Design review: an antibody Fv against a GNAT family acetyltransferase

The target was a GNAT family acetyltransferase from Bacillales, with this sequence: MGFTYRTDIPDMDEYYSLYQSTGWNADGLWTKEHMHMALKNSWHVLTVYEDNRLVASGRIVSDGVIQCYVCDMIVLPAYQKQGLGRVVMDQLINHCRSRGIRWIQLSSAQGKSGFYTQFGFQERPAGAPGMTLFL

The starting Fv, numbered sequentially along each of VH and VL, was: VH: QVQLQESGPGLVAPSQSLSITCTVSGFSLTSYEVNWVRQPPGKGLEWLGMIWEDGRTDYNSALKSRLSISKDNSKSQVFLKMNSLHTDDTARYYCARDDNDYLDYWGQGTTLTVSS VL: DIVLTQSPASLSASVGETVTITCRASGNIYRALAWYQQKQGKSPQLLVYSARRLEDGVPSRFSGSGSGTQYSLKINSLQPEDFGSYYCQHAFNLPYTFGGGTKLEIK

A model of the two together, with the target as the first chain:
Amino acid sequence: MGFTYRTDIPDMDEYYSLYQSTGWNADGLWTKEHMHMALKNSWHVLTVYEDNRLVASGRIVSDGVIQCYVCDMIVLPAYQKQGLGRVVMDQLINHCRSRGIRWIQLSSAQGKSGFYTQFGFQERPAGAPGMTLFL
Amino acid sequence: QVQLQESGPGLVAPSQSLSITCTVSGFSLTSYEVNWVRQPPGKGLEWLGMIWEDGRTDYNSALKSRLSISKDNSKSQVFLKMNSLHTDDTARYYCARDDNDYLDYWGQGTTLTVSS
Amino acid sequence: DIVLTQSPASLSASVGETVTITCRASGNIYRALAWYQQKQGKSPQLLVYSARRLEDGVPSRFSGSGSGTQYSLKINSLQPEDFGSYYCQHAFNLPYTFGGGTKLEIK
């Protein structure tokens, strides 16, 4: 109890703070304005608050028809192991299901694939890795 | 190969303090959380607390005032300290590796008897 | 704190039978449930995680199921090495809590 789940776009500064807790943007490549626009362009956004503090999030990029890609699953370190990641993932999957999407994908952070396999995600075959390119 | 092994004093008088060491091998304490669980003779399992990869700790609230968990990453050791021992603290104490919220490897446990 | 109610507390069965142990949670745990086997004098061993996933090396005669607040461990074709105690544990949030255990005795 004490957690509020929302689907509207969070405050720009609060989301930036949440994102920066991951260490993913240590080089400062993405500004808070980039992050805010990414949320606005997302097919679905789910955020978690304790009182008025943003403590967790997840978002989906999708064509709305064939597949969904789950991005930026974040739980503040102090709020981990309180069930937030599981509830967010469950709600994102249910959203995809309710919209008729049968194909959900994501890229797991290092060491975190075990969390996602619990929801039915499978690692790609050994000979068919995910591919990434930074320009 | 993942292993955990607890070592402790065995027998301790009431009101004194306990220190148990969990020595791990086959994994790094910077990559996995470690939990402490105890089991009184003939009874079920009770979670005591854990230490995170980054050194943060969480404790069973009923025992928090008496517990302290710490670690030494370079020695691959996790330490459980408990103050103000009671006879009710008599139990087998386990350390266990936490892999994505589940305790996949357990030590063999060490028995603590608290008796006058 | 989430309370797990495990039943039965004890169970006797013959080799080759199928048994089911149940675990009821006081609130939704989103399938964050583990089953452990503890043989007399030994430490617990993880059998099932995430309600339905078998830990590596666990025989396929074990299966977990459930969602929400209701969970079960099923053992098909019971073998002599399966006797001992079984515990459920939720991993939804801290503190982790355990069920009271089920002692499985082979007739």

All structures and binding changes described here came from computational prediction, and none was observed in an experiment.

With VL F92L in place, predicted binding fell. The phenylalanine in CDR-L3 had rested against target G83, R86 and V87, with a backbone-to-backbone hydrogen bond to G83. Leucine kept the bond and the packing at G83 but no longer reached the other two residues, which suggested that this patch needed the breadth of the ring. The starting Fv remained the working design.

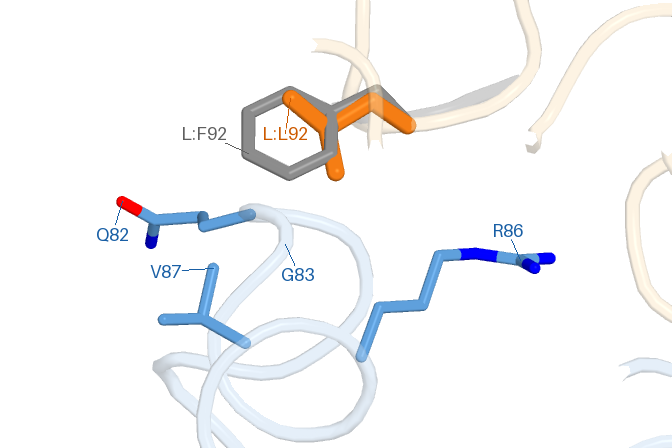
VL F92L, with the old side chain in gray, the new one in orange, and target Q82, G83, R86 and V87 in blue. Dashes in these pictures mark polar contacts in a single prediction; the text counts only contacts that most of the models share.

The modelled effect of VH E33R on affinity was severely detrimental. The glutamate in CDR-H1 had lain against target K81, whereas the arginine variant could not be placed reliably, so its contacts were unknown. A likely cause was repulsion from putting a long, positive side chain beside a lysine. The replacement was dropped.

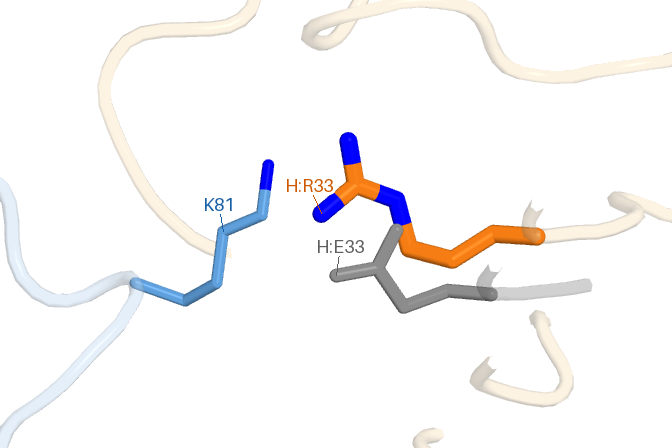
VH E33R beside target K81.

For VL R53Q, essentially no change in binding was predicted. The arginine in CDR-L2 had hydrogen-bonded to the backbone of target T117, while glutamine found no lasting partner. Hydrogen bonds from VH N100 and VL S50 to target Q118 also disappeared. These bonds apparently contributed little on balance, and the working design stayed as it was.

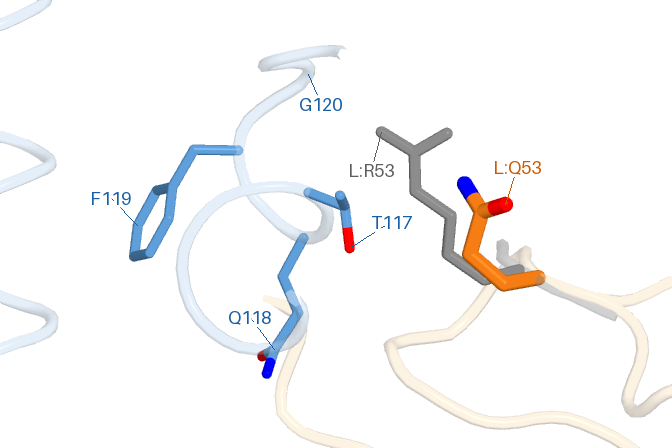
VL R53Q with target T117, Q118, F119 and G120.

With VL L94Y in place, computed binding weakened. Like the leucine, tyrosine at this CDR-L3 position packed against target K81 and formed a main-chain hydrogen bond with it. The losses lay elsewhere: VH M50 stopped touching K81, VH D98 lost its salt bridge to it, and VH N100 came away from target F115. The larger ring may have crowded the residues gathered around the lysine. Leucine was retained.

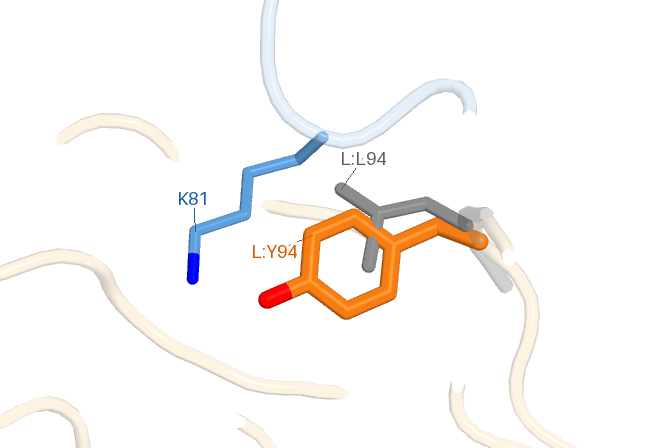
VL L94Y next to target K81.

The expected effect of VH E33D on affinity was beneficial. Where glutamate had only leaned on target K81, aspartate, shorter by one methylene, formed a salt bridge with it. The lysine gave up its salt bridge to VH D98 and its hydrogen bond to VL Y96 in the exchange. The shorter acid probably placed its charge better, a reading consistent with the poor result for arginine here. VH D33 entered the working design.

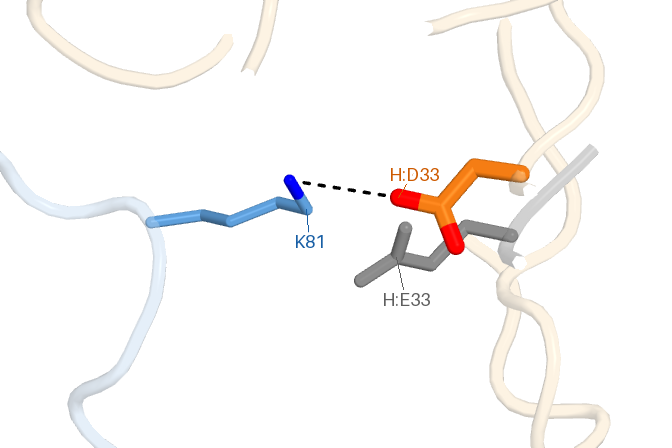
VH E33D beside target K81.

The predicted binding change for VL N93D was negligible. Asparagine and aspartate, which are similar in shape, both sat against target Q82 from CDR-L3. The added negative charge gained no salt bridge, so the contact seemed to depend little on charge. This replacement was not carried forward.

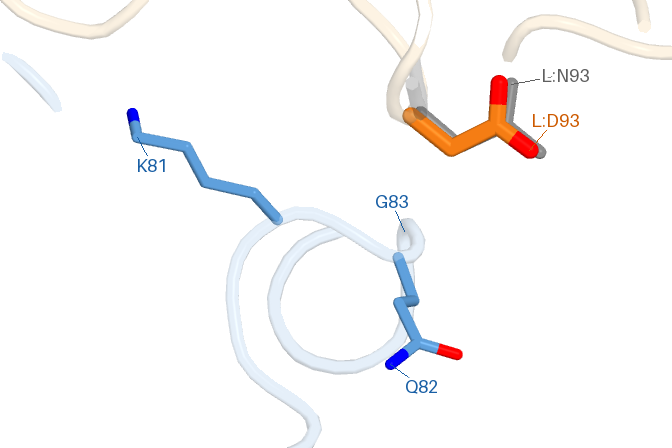
VL N93D with target K81, Q82 and G83.

With VL R53L in place, predicted binding rose. The arginine's hydrogen bond to the backbone of target T117 was lost, and leucine only grazed T117 and Q118, so the contacts did not explain the gain. Removing the positive charge was unlikely to be the whole reason, since glutamine had done that without benefit, although in an earlier background. VL L53 joined VH D33 in the working design.

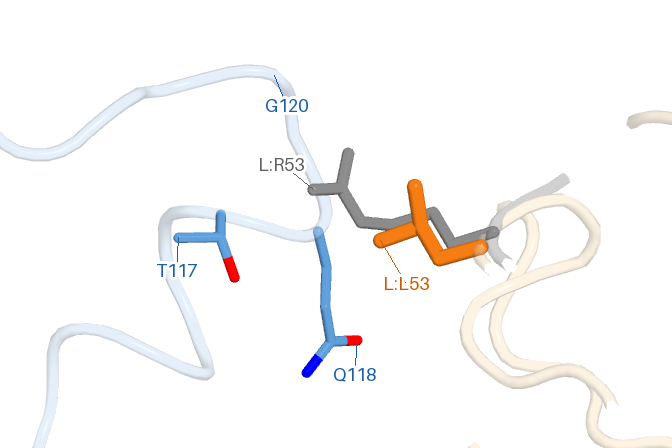
VL R53L with target T117, Q118 and G120.

The computed effect of VH R56W on affinity was strongly detrimental. In the working design, this CDR-H2 arginine hydrogen-bonded to target Q80 and to the backbone of target P77. Tryptophan held no consistent contact with the target. Its rigid ring presumably could not match the reach and hydrogen-bond donors of arginine, and the variant was set aside.

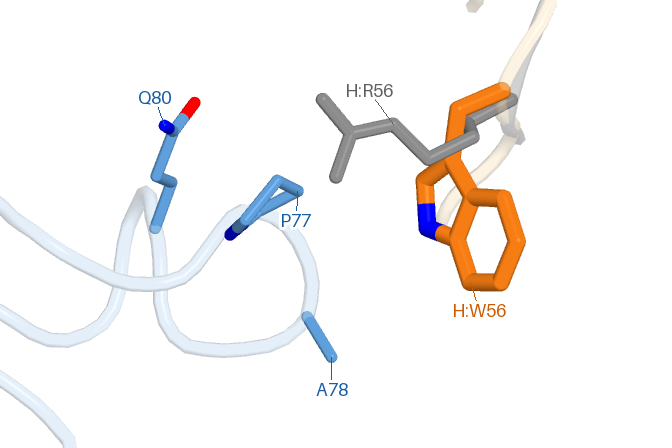
VH R56W with target P77, A78 and Q80.

For VH R56Y, the predicted change in binding was a large decrease. Tyrosine also lost the bonds to target P77 and Q80 without settling against anything else on the target, and VH W52 lost its packing against Q80 as well. Together, the two aromatic variants suggested that this site called for a long, flexible donor and had little use for ring surface. VH R56 stayed.

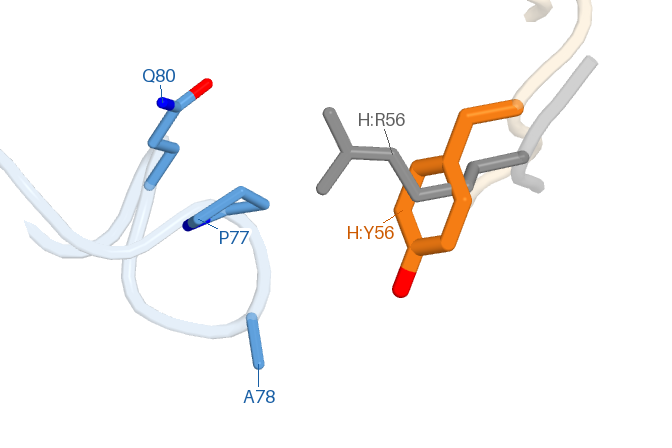
VH R56Y with target P77, A78 and Q80.

With VL L94P in place, modelled binding fell. Proline still touched target K81, but the leucine's main-chain hydrogen bond to it was gone, as would be expected for a residue with no backbone NH. VH D101 also lost its salt bridge to target R86. The missing backbone bond was the most direct candidate for the decline, and the replacement was not kept.

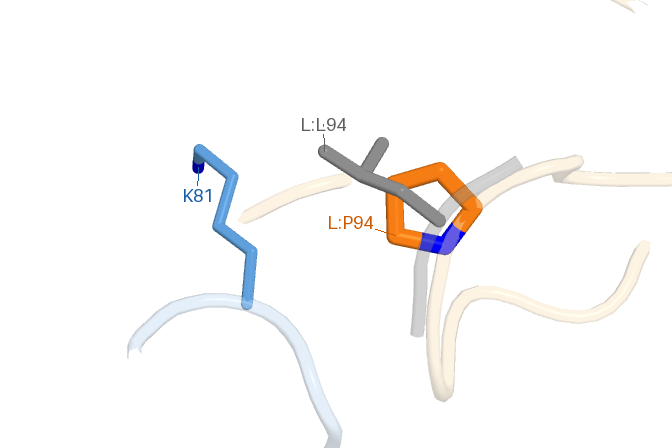
VL L94P next to target K81.

The expected effect of VH D101H on affinity was highly detrimental. The aspartate in CDR-H3 had formed salt bridges with target K81 and R86, whereas histidine made only glancing contact with K81. VL Y30 gained packing and a backbone hydrogen bond with R86, which evidently did not compensate. A negative charge seemed important beside these basic residues, and the aspartate remained.

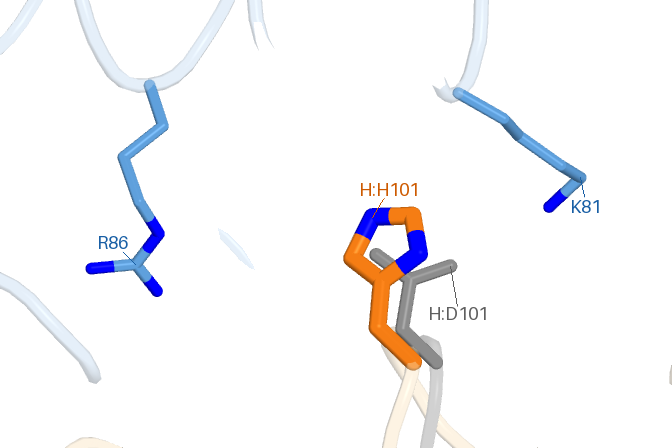
VH D101H with target K81 and R86.

For VH Y102Q, the computed binding was about unchanged. The tyrosine in CDR-H3 had both packed against and hydrogen-bonded to target Q118, which glutamine scarcely reached. Elsewhere, VH N100 gained a backbone hydrogen bond to Q118, VL Y30 gained packing and a backbone hydrogen bond with target R86, and VH D101 lost its salt bridge to R86. The gains and losses may have cancelled. The working design was left alone.

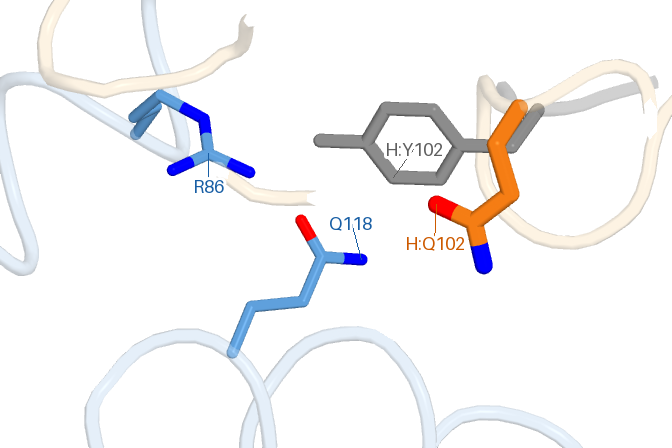
VH Y102Q with target R86 and Q118.

With VH Y102I in place, predicted binding rose. Isoleucine gave up the tyrosine's hydrogen bond but, unlike glutamine, stayed packed against target Q118. Nearby, VH N100 gained a hydrogen bond to the backbone of target G111, packing against F115 and a backbone hydrogen bond to Q118. The compact, branched side chain may have let CDR-H3 sit more closely on this helix. VH I102 was added to the working design.

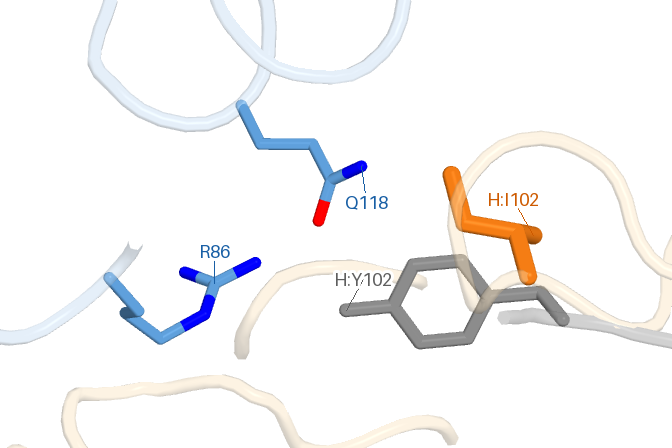
VH Y102I with target R86 and Q118.

The modelled effect of VL L94P, repeated on this updated design, was strongly detrimental to affinity. Proline again kept its packing against target K81 and lost the main-chain hydrogen bond. This time VH N100 also lost its new bond to target G111, which might account for the steeper penalty. Leucine was again retained.

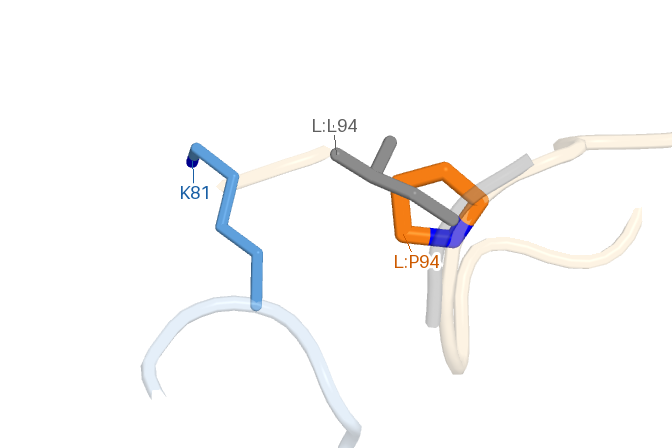
The repeated VL L94P replacement next to target K81.

The predicted binding change for VH N100W was a decrease. Tryptophan preserved the asparagine's hydrogen bonds to target G111 and Q118 and its packing against G114 and F115, and it reached K112 too. However, VL S50 no longer packed against target Q118, nor VL F92 against target R86. The bulky ring may have won its local contact by shifting the target away from VL. The asparagine stayed.

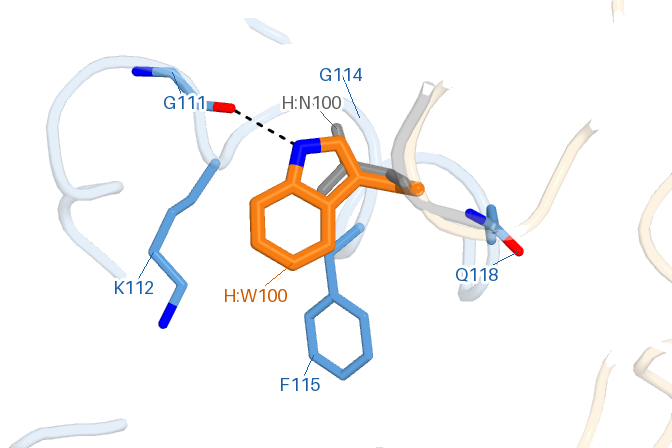
VH N100W with target G111, K112, G114, F115 and Q118.

With VL F92L in place, now on the updated working design, computed binding fell. Leucine kept the backbone bond and packing at target G83 and this time also touched R86, while VH D98 regained its salt bridge to target K81. The phenylalanine's contact with target V87 was lost in both backgrounds, making it a plausible common cause. The replacement was dropped.

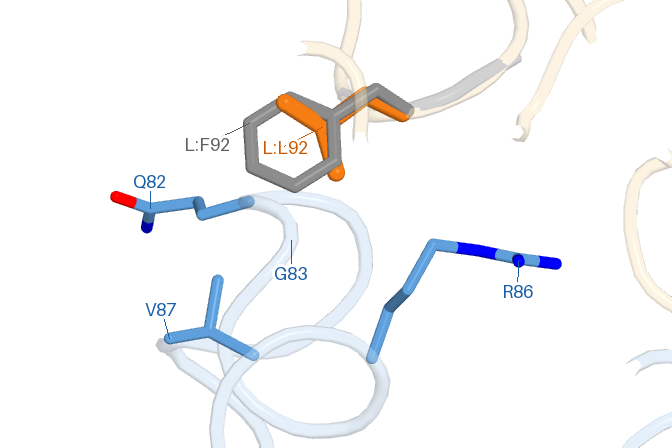
The repeated VL F92L replacement with target Q82, G83, R86 and V87.

The best design carried VH E33D, VH Y102I and VL R53L. It was predicted to bind far better than the starting Fv, and its interface was modelled with confidence. Its sequence was: VH: QVQLQESGPGLVAPSQSLSITCTVSGFSLTSYDVNWVRQPPGKGLEWLGMIWEDGRTDYNSALKSRLSISKDNSKSQVFLKMNSLHTDDTARYYCARDDNDILDYWGQGTTLTVSS VL: DIVLTQSPASLSASVGETVTITCRASGNIYRALAWYQQKQGKSPQLLVYSARLLEDGVPSRFSGSGSGTQYSLKINSLQPEDFGSYYCQHAFNLPYTFGGGTKLEIK

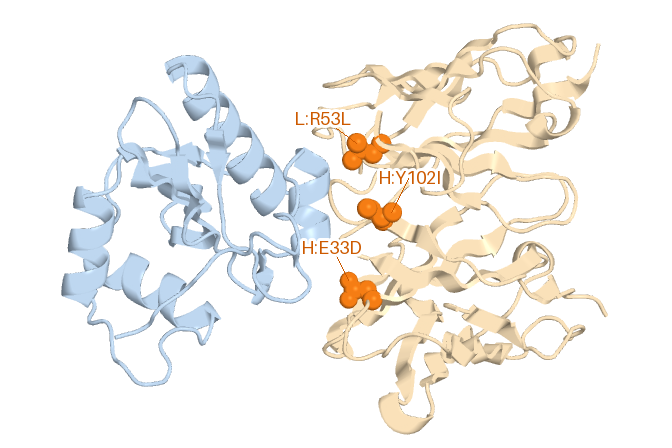
The whole final complex, with the target in pale blue, the binder in pale orange, and the changed side chains VH D33, VH I102 and VL L53 as orange spheres.

The predictions favored a binder organized around target K81. Aspartates at VH 33 and VH 101 formed salt bridges with it, while VH M50, VH W52 and VL L94 packed around it. Arginine at VH 33 and histidine at VH 101 were both heavily penalized. VL 94 appeared to need a backbone NH and a side chain of moderate size, with leucine preferred to proline and tyrosine. Beside this site, target P77 and Q80 were best served by the hydrogen bonds of VH R56, and both aromatic replacements there were very costly.

At target G83, R86 and V87, the predictions preferred phenylalanine to leucine at VL 92, alongside VL Y30 and VL A32, which were never varied. Along target G111 to Q118 they favored more compact residues, with asparagine over tryptophan at VH 100 and isoleucine over tyrosine at VH 102, where the polar glutamine brought no gain. Leucine was preferred at VL 53 for no evident structural reason, and VL 93 accepted asparagine and aspartate about equally. Overall, the predictions favored keeping the short acids at target K81, the arginine at VH 56 and the backbone pairing of CDR-L3, and avoiding extra bulk at VL 94 and VH 100.